The target is S-adenosylmethionine decarboxylase proenzyme from the Microgenomates group.

Target sequence: MKGFGLHLTLDGYGDRQDLLADSKLVREVLNSLPNLLQMRKILEPKVLWYDGGEKPEDRGVSGFVMIAESHIAIHTFSQKNFLTADIYSCKWFDAEKAIVYFKKAFGLKKIETEISQRGLQFPRT

Starting nanobody (both chains are numbered sequentially): QVQLQESGGGLVQAGGSLRLSCAASGTILSRHSSGWYRQAPGKERELVASIFSDGYTLYADSVKGRFTISRDNAKNTVYLQMNSLKPEDTAVYYCAVLLLEYGRTARVTEYWGQGTQVTVSS

Structure prediction before any mutation:
Amino acid sequence: MKGFGLHLTLDGYGDRQDLLADSKLVREVLNSLPNLLQMRKILEPKVLWYDGGEKPEDRGVSGFVMIAESHIAIHTFSQKNFLTADIYSCKWFDAEKAIVYFKKAFGLKKIETEISQRGLQFPRT
Amino acid sequence: QVQLQESGGGLVQAGGSLRLSCAASGTILSRHSSGWYRQAPGKERELVASIFSDGYTLYADSVKGRFTISRDNAKNTVYLQMNSLKPEDTAVYYCAVLLLEYGRTARVTEYWGQGTQVTVSS
């Protein structure tokens, strides 16, 4: 890994609004995915239902978990058949596994992903 | 060039079994995520099963307990054992591999076979 950290961003589309609105599912993913990627949680996942405020169509579940090497975050927009998520880590992780896990967990039909290396000038000497 | 060739499809009666094979060239399957997807007429392609570089497997809920994915690293081939087949399993089955490719930016690229037809009669 060239930089300080590896950053996976994922934007997913699927019609399983029941899964996208399921706070327990989001918590389960945040509990399980770190272990599958050989990461250690340092806090319990924080998961909240967001009612959309003045825009009810933006309702969904937001959650994150701190890991020793950084974080995993998930935000769903159940009325819009959409979720956005990211994994940042200063250690290498299996991005292919993460992507397939997200697709299966939320019944996603289409995804957009990017993987970037961050902190390219991080001092290693 | 990554190439994926599926085989083993066919016509089978409900309750029967089939084993699909996907032979790969141009990549080493044990280093990547690979698996099986299916597409029934008029429906979107869906994940059936995946196997990862560390051997961990994932299954669609609809096939758990009936289908088993495995990989033979010496033959660079991934298999799908399909038991207790149902008419709703009728679909074209595609082998797929996800590869992390480095270029100007790192990207995940999906490679697909041409598909093999599985038809389950009642």
């Amino acid at each position: 890994m060239k930089g300080f950290g590896l950053h996976l961003t994922l934007d997913g589309y699927g019609d399983r609004q029941d899964l996208l609105a399921d706070s327990k599912l989001v918590r389960e993913v945040l509990n399980s995915l770190p272990n599958l990627l050989q990461m250690r949680k340092i806090l319990e996942p924080k998961v909240l239902w967001y009612d959309g405020g003045e825009k009810p169509e933006d309702r969904g579940v937001s959650g994150f978990v701190m890991i020793a090497e950084s974080h995993i975050a998930i935000h769903t927009f159940s009325q819009k058949n959409f979720l956005t998520a990211d994994i940042y880590s200063c250690k290498w992780f299996d991005a292919e596994k993460a992507i397939v896990y997200f697709k299966k967990a939320f019944g996603l039909k289409k995804i957009e992903t990017e993987i970037s290396q961050r902190g390219l000038q991080f001092p290693r000497t | 060039q990554v190439q994926l060739q599926e085989s083993g499809g066919g016509l089978v009666q409900a309750g029967g079994s089939l084993r699909l094979s996907c032979a790969a060239s141009g990549t080493i399957l044990s280093r990547h995520s690979s698996g099986w997807y299916r597409q029934a007429p008029g429906k979107e392609r869906e994940l059936v099963a995946s196997i990862f570089s560390d051997g961990y497997t994932l299954y669609a809920d609809s096939v758990k307990g009936r289908f088993t994915i495995s990989r033979d690293n010496a033959k660079n081939t991934v298999y799908l054992q399909m038991n207790s087949l149902k008419p709703e399993d009728t679909a074209v089955y595609y082998c797929a591999v996800l590869l992390l490719e480095y270029g100007r930016t790192a990207r995940v690229t999906e490679y697909w076979g041409q598909g093999t037809q599985v038809t389950v009669s009642s």

All structures and outcomes here are predictions from evaluating modelled complexes, not measurements.

What happens when the binder's CDR3 takes the mutation A106S? The mutant ranks far higher and becomes the running best. Ala106 only rests against the target's strand residue Ile115. Serine keeps that contact and adds a hydrogen bond to the Ile115 backbone, which probably explains the gain: a small hydroxyl group suits an exposed strand edge. The binder's His32 also settles against the target's Glu96.

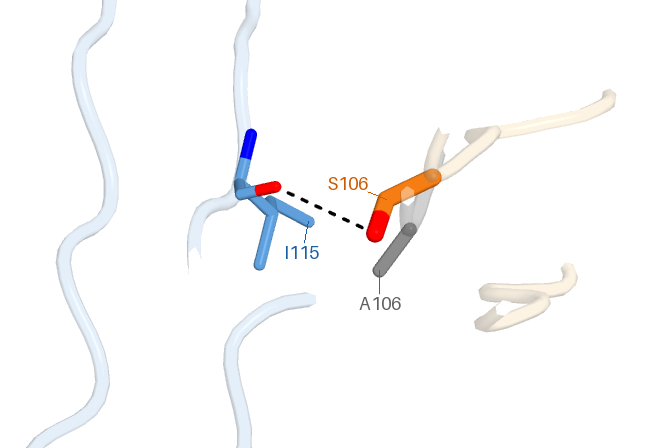
A106S beside the target's Ile115, with the old side chain gray, the new one orange and target residues blue. Only one of the repeated predictions is pictured each time, with dashes for its possible hydrogen bonds; the discussion ignores those that don't recur across predictions.

How does S33M in CDR1 fare together with E110D in CDR3? This mutant ranks far lower. Ser33 makes a backbone hydrogen bond to the target's Glu96, and the binder's Glu110 forms a salt bridge with the target's Lys103. The mutant has no reliable modelled placement, so its contacts are unknown. Methionine may crowd the helix, or the shorter aspartate may miss the lysine.

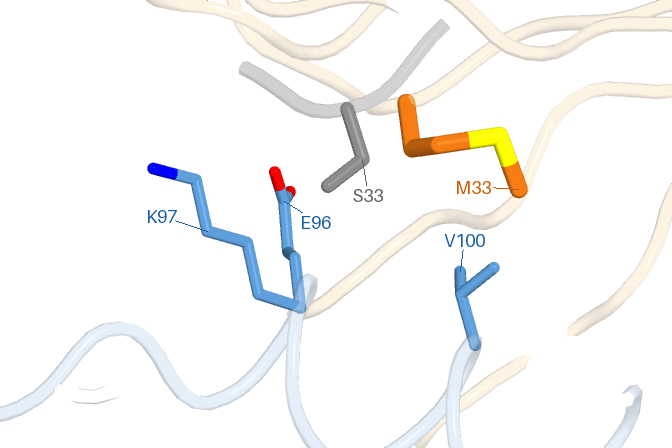
S33M with the target's Glu96, Lys97 and Val100.

What about F52L and Y59R in CDR2, with L100I in CDR3? The combination ranks far lower, again without a dependable pose. In the running best, Phe52 covers the target's Lys97 and Val100, and Tyr59 grazes Lys104. The binder's Leu100 lies against Glu96 and Ile115, with a backbone hydrogen bond to Glu96. Losing the aromatic cover is one plausible cause, but no mutation can be singled out.

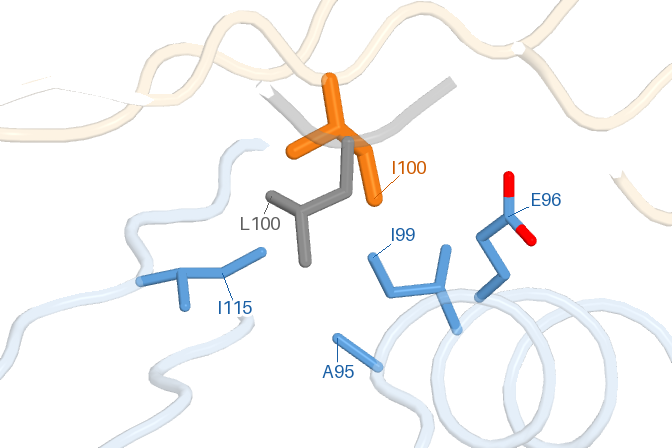
L100I with the target's Ala95, Glu96, Ile99 and Ile115.

Where does a mutant with S53R in CDR2 and T105R and V108A in CDR3 land? It ranks far higher and is the new running best. Ser53 hardly reaches the target's Asp94, whereas arginine lies along both Trp92 and Asp94. Thr105 has no consistent partner, but Arg105 touches Ser116 and forms a salt bridge with Glu114. Ala108 trades valine's contact with Ile99 for a backbone hydrogen bond to Thr113. The binder's Leu100 and Tyr102 also engage the target's Ala95, though Ser106 loses its bond to the Ile115 backbone in this model. Long, positive side chains near acidic residues plausibly help, but the credit belongs to the set.

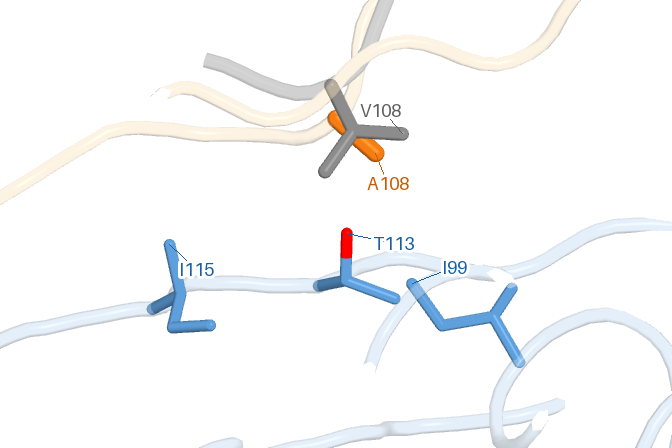
V108A with the target's Ile99, Thr113 and Ile115.

What follows from S33A in CDR1 plus L100T in CDR3? The pair ranks higher, and both mutations are carried forward. Each position keeps its backbone hydrogen bond to the target's Glu96, while Ala33 gives up packing with Glu96 and Thr100 with Ala95. The binder's Arg104 now pairs backbone to backbone with Gln117 and touches Leu120, although Tyr102 leaves Ile115 and Arg105 leaves Ser116. Smaller side chains may let CDR3 settle along the strand.

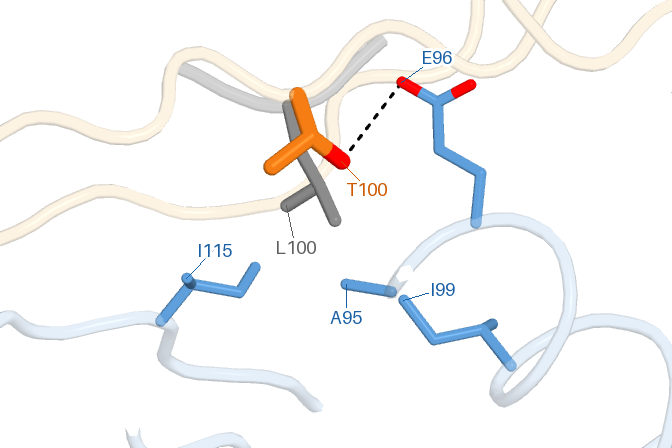
L100T with the target's Ala95, Glu96, Ile99 and Ile115.

Does Y59I in CDR2 change anything? The mutant ranks about level with the running best and is not kept. Tyrosine and isoleucine both merely brush the target's Lys104, so this position seems peripheral. Nearby, the binder's Tyr56 picks up Lys97 and Leu58 picks up Lys104, to no evident benefit.

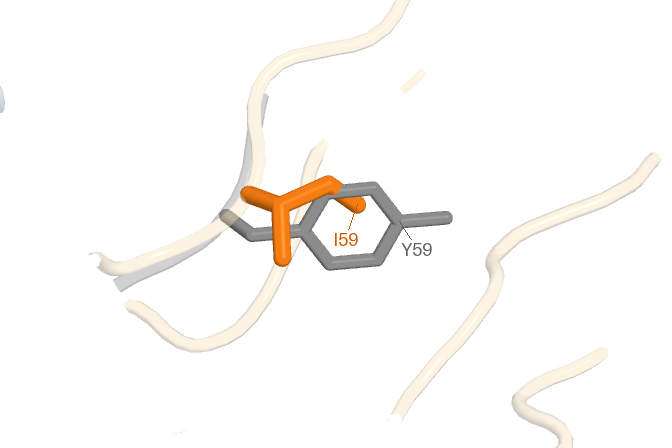
Y59I, with no target residue near enough to draw.

How do Y56D in CDR2 and L99T in CDR3 compare with the running best? They leave the ranking about the same and are set aside. Asp56 exchanges tyrosine's contact with the target's Leu36 for a salt bridge with Lys97, while the binder's Leu58 shifts from Tyr101 to Lys104. The trade may be even because the binder's Asp54 already pairs with Lys97. Position 99 scarcely meets Glu96 either way.

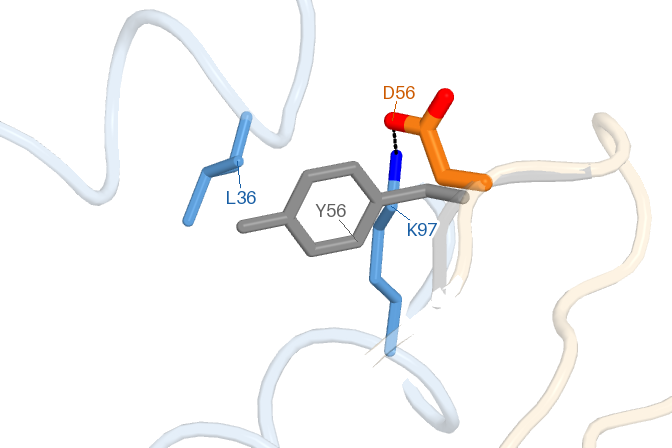
Y56D with the target's Leu36 and Lys97.

What comes of L99M and A108P, both in CDR3? The ranking is essentially unchanged, and neither is adopted. Met99 stays as marginal to the target's Glu96 as leucine. Proline has no backbone NH, and the hydrogen bond from position 108 to Thr113 disappears. Its ring nestles against Ile99, Thr113 and Ile115 instead, which may compensate.

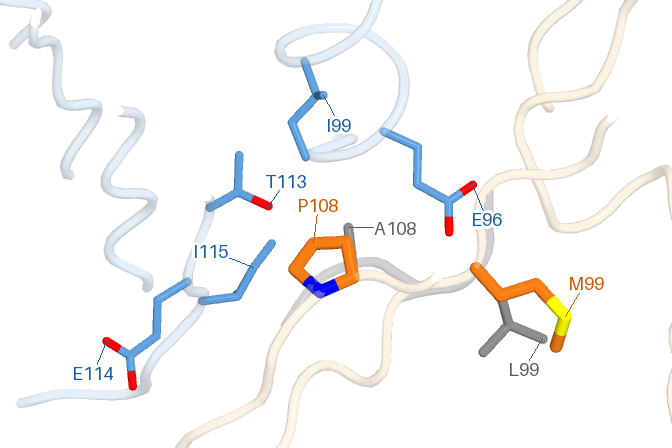
A108P and L99M with the target's Glu96, Ile99, Thr113 and Ile115.

What does L58W do in CDR2? This mutant ranks lower. Leu58 sits on the target's helix at Val100 and Tyr101. Tryptophan keeps those contacts and extends to Leu36 and Lys97, but the binder's framework Asp61 loses its salt bridge with the target's Lys104. The bulky ring may nudge that side of the binder out of place, costing more than the extra contact returns.

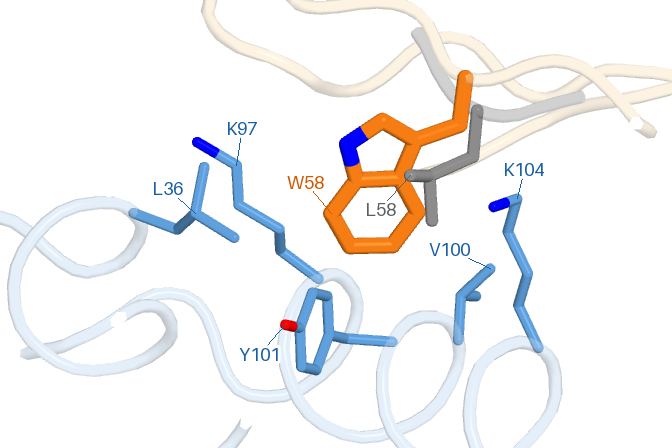
L58W with the target's Leu36, Lys97, Val100, Tyr101 and Lys104.

And if Y56D is paired with R104V in CDR3? The result is a near tie, so the running best stands. Asp56 again swaps the target's Leu36 for a salt bridge with Lys97. Val104, like arginine, pairs with the Gln117 backbone and touches Leu120, suggesting that its main chain matters more than its charge. Among small shifts elsewhere, the binder's Arg53 slips off Asp94.

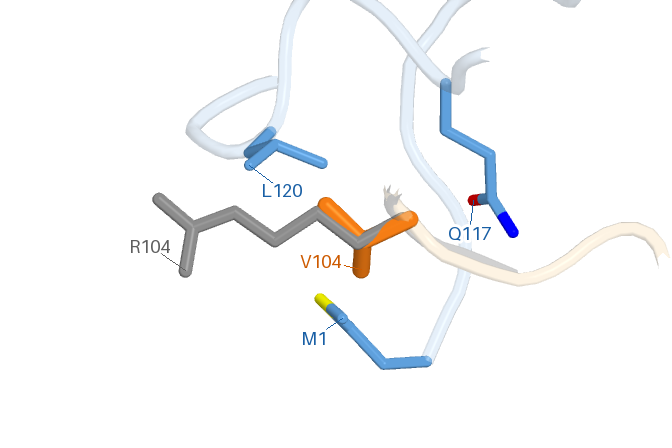
R104V with the target's Met1, Gln117 and Leu120.

How does the CDR3 mutation R105K fare? It ranks about the same and is not taken up. Lysine, like arginine, lies against the target's Glu114 and forms a salt bridge with it, so either long, positive side chain appears to serve.

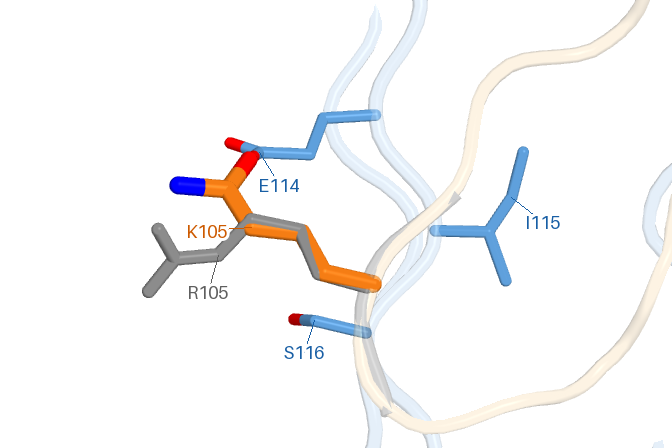
R105K with the target's Glu114, Ile115 and Ser116.

What is the effect of A33H in CDR1 with R107L in CDR3? The mutant ranks far lower. His33 keeps the backbone bond to the target's Glu96 and also presses on Val100. Arg107 only skims Thr113 and Ile115, whereas Leu107 meets the target's Lys110, suggesting a shifted pose. The binder's Tyr102 and Gly103 gain contacts, but its Glu44, Leu47 and Leu58 lose their packing with Lys109, Lys104 and Val100, respectively. Crowding at position 33 would fit the methionine mutant too, though neither mutation is tested alone.

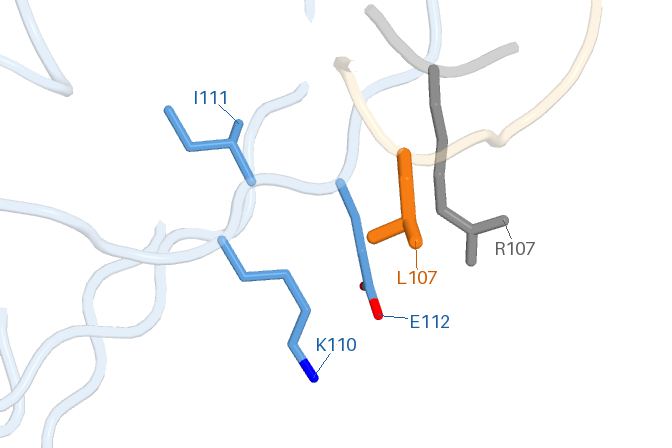
R107L with the target's Lys110, Ile111 and Glu112, the old binder laid onto the new pose.

Where does R104L in CDR3 place on its own? It ranks level with the running best, which stays. Leucine preserves the backbone pairing with the target's Gln117 and the contact with Leu120. As with valine, arginine's charge looks dispensable here.

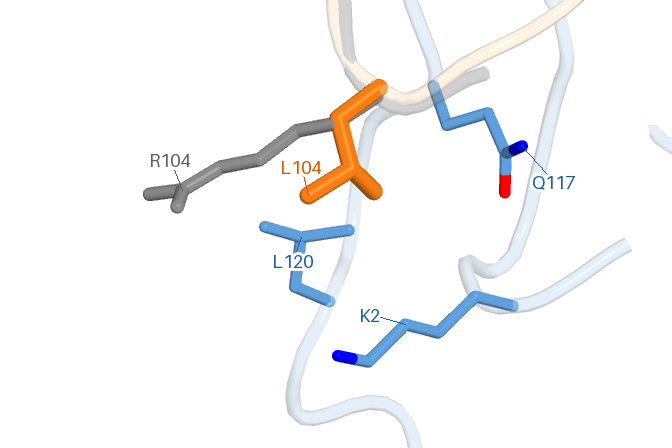
R104L with the target's Lys2, Gln117 and Leu120.

What happens with F52L in CDR2 and Y102H in CDR3? Together they rank lower. Leu52 still reaches the target's Lys97 but no longer Val100. Tyr102 fits against Leu6, Trp92 and Ala95, hydrogen bonding to the Ala95 backbone and, through its own backbone, to Gln117; histidine holds none of these consistently. The binder's Glu44 also loses its salt bridge with Lys109, and Arg105 its packing with Glu114. Both large aromatic rings probably help seat the binder, though their shares cannot be separated.

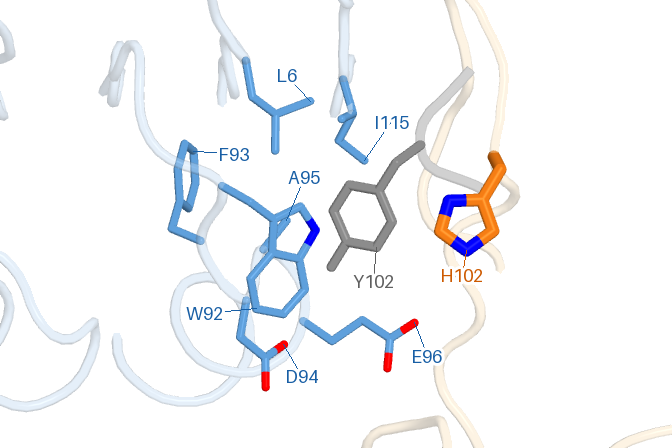
Y102H with the target's Leu6, Trp92, Ala95 and neighbouring residues.

Does L99V in CDR3 move the ranking? It makes no real difference and is left out. Valine, like leucine, threonine and methionine, has only glancing contact with the target's Glu96, so this side chain seems to contribute little to the interface.

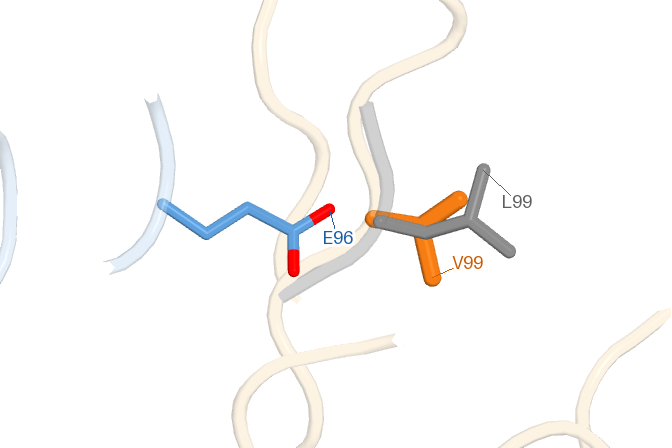
L99V with the target's Glu96.

How do R105N and S106M in CDR3 turn out? This mutant ranks lower. Neutral Asn105 loses the salt bridge to the target's Glu114. Ser106 in the running best again hydrogen bonds to the Ile115 backbone through its side chain, which methionine cannot do. Both new residues pair with Ile115 through their backbones, and the binder's Gly103 with Gln117, but that apparently does not replace the lost side-chain bonds.

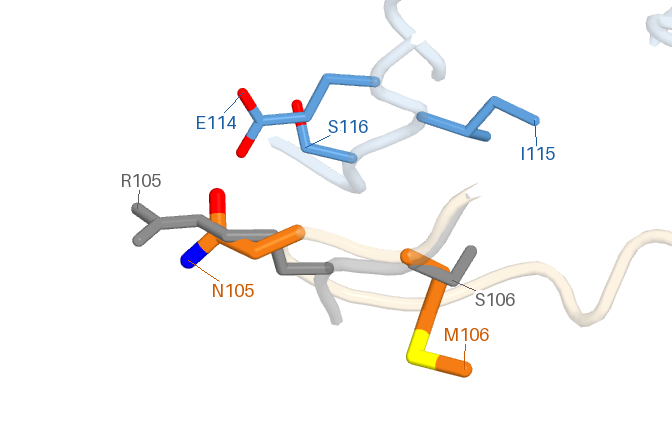
R105N and S106M with the target's Glu114, Ile115 and Ser116.

The best design overall carries S33A, S53R, L100T, T105R, A106S and V108A. It ranks far higher than the start, and its interface is predicted with confidence.

Final sequence: QVQLQESGGGLVQAGGSLRLSCAASGTILSRHASGWYRQAPGKERELVASIFRDGYTLYADSVKGRFTISRDNAKNTVYLQMNSLKPEDTAVYYCAVLLTEYGRRSRATEYWGQGTQVTVSS

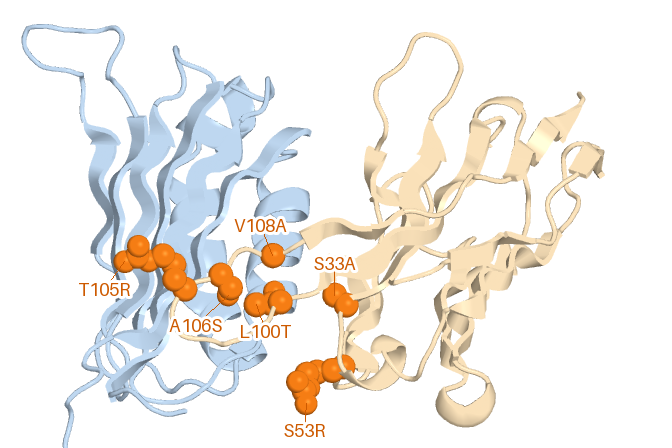
The final complex, with the target pale blue, the binder pale orange and side chains that differ from the start as orange spheres.

The predictions favor a binder that grips the target's helix from Ala95 to Lys104 and runs CDR3 along the strand from Thr113 to Gln117. On the strand, they favor serine at binder position 106 for the Ile115 backbone, arginine or lysine at 105 for Glu114, and alanine or proline at 108. Position 104 pairs through its backbone and accepts arginine, valine or leucine.

Along the helix and beside it, the favored design has small residues at 33 and 100 with their backbones bonded to Glu96, phenylalanine at 52 and leucine at 58 over Val100, tyrosine at 102 against Leu6, Trp92 and Ala95, and arginine at 53 by Trp92 and Asp94. The binder's acidic Asp54, Asp61 and Glu44 meet the target's Lys97, Lys104 and Lys109, respectively. Binder positions 56, 59 and 99 tolerate the changes tried.

The predictions argue against tryptophan at 58 and, less certainly because these mutations come in combinations, against bulk at 33, smaller replacements for Phe52 or Tyr102, and giving up the charge at 105 along with the hydroxyl at 106.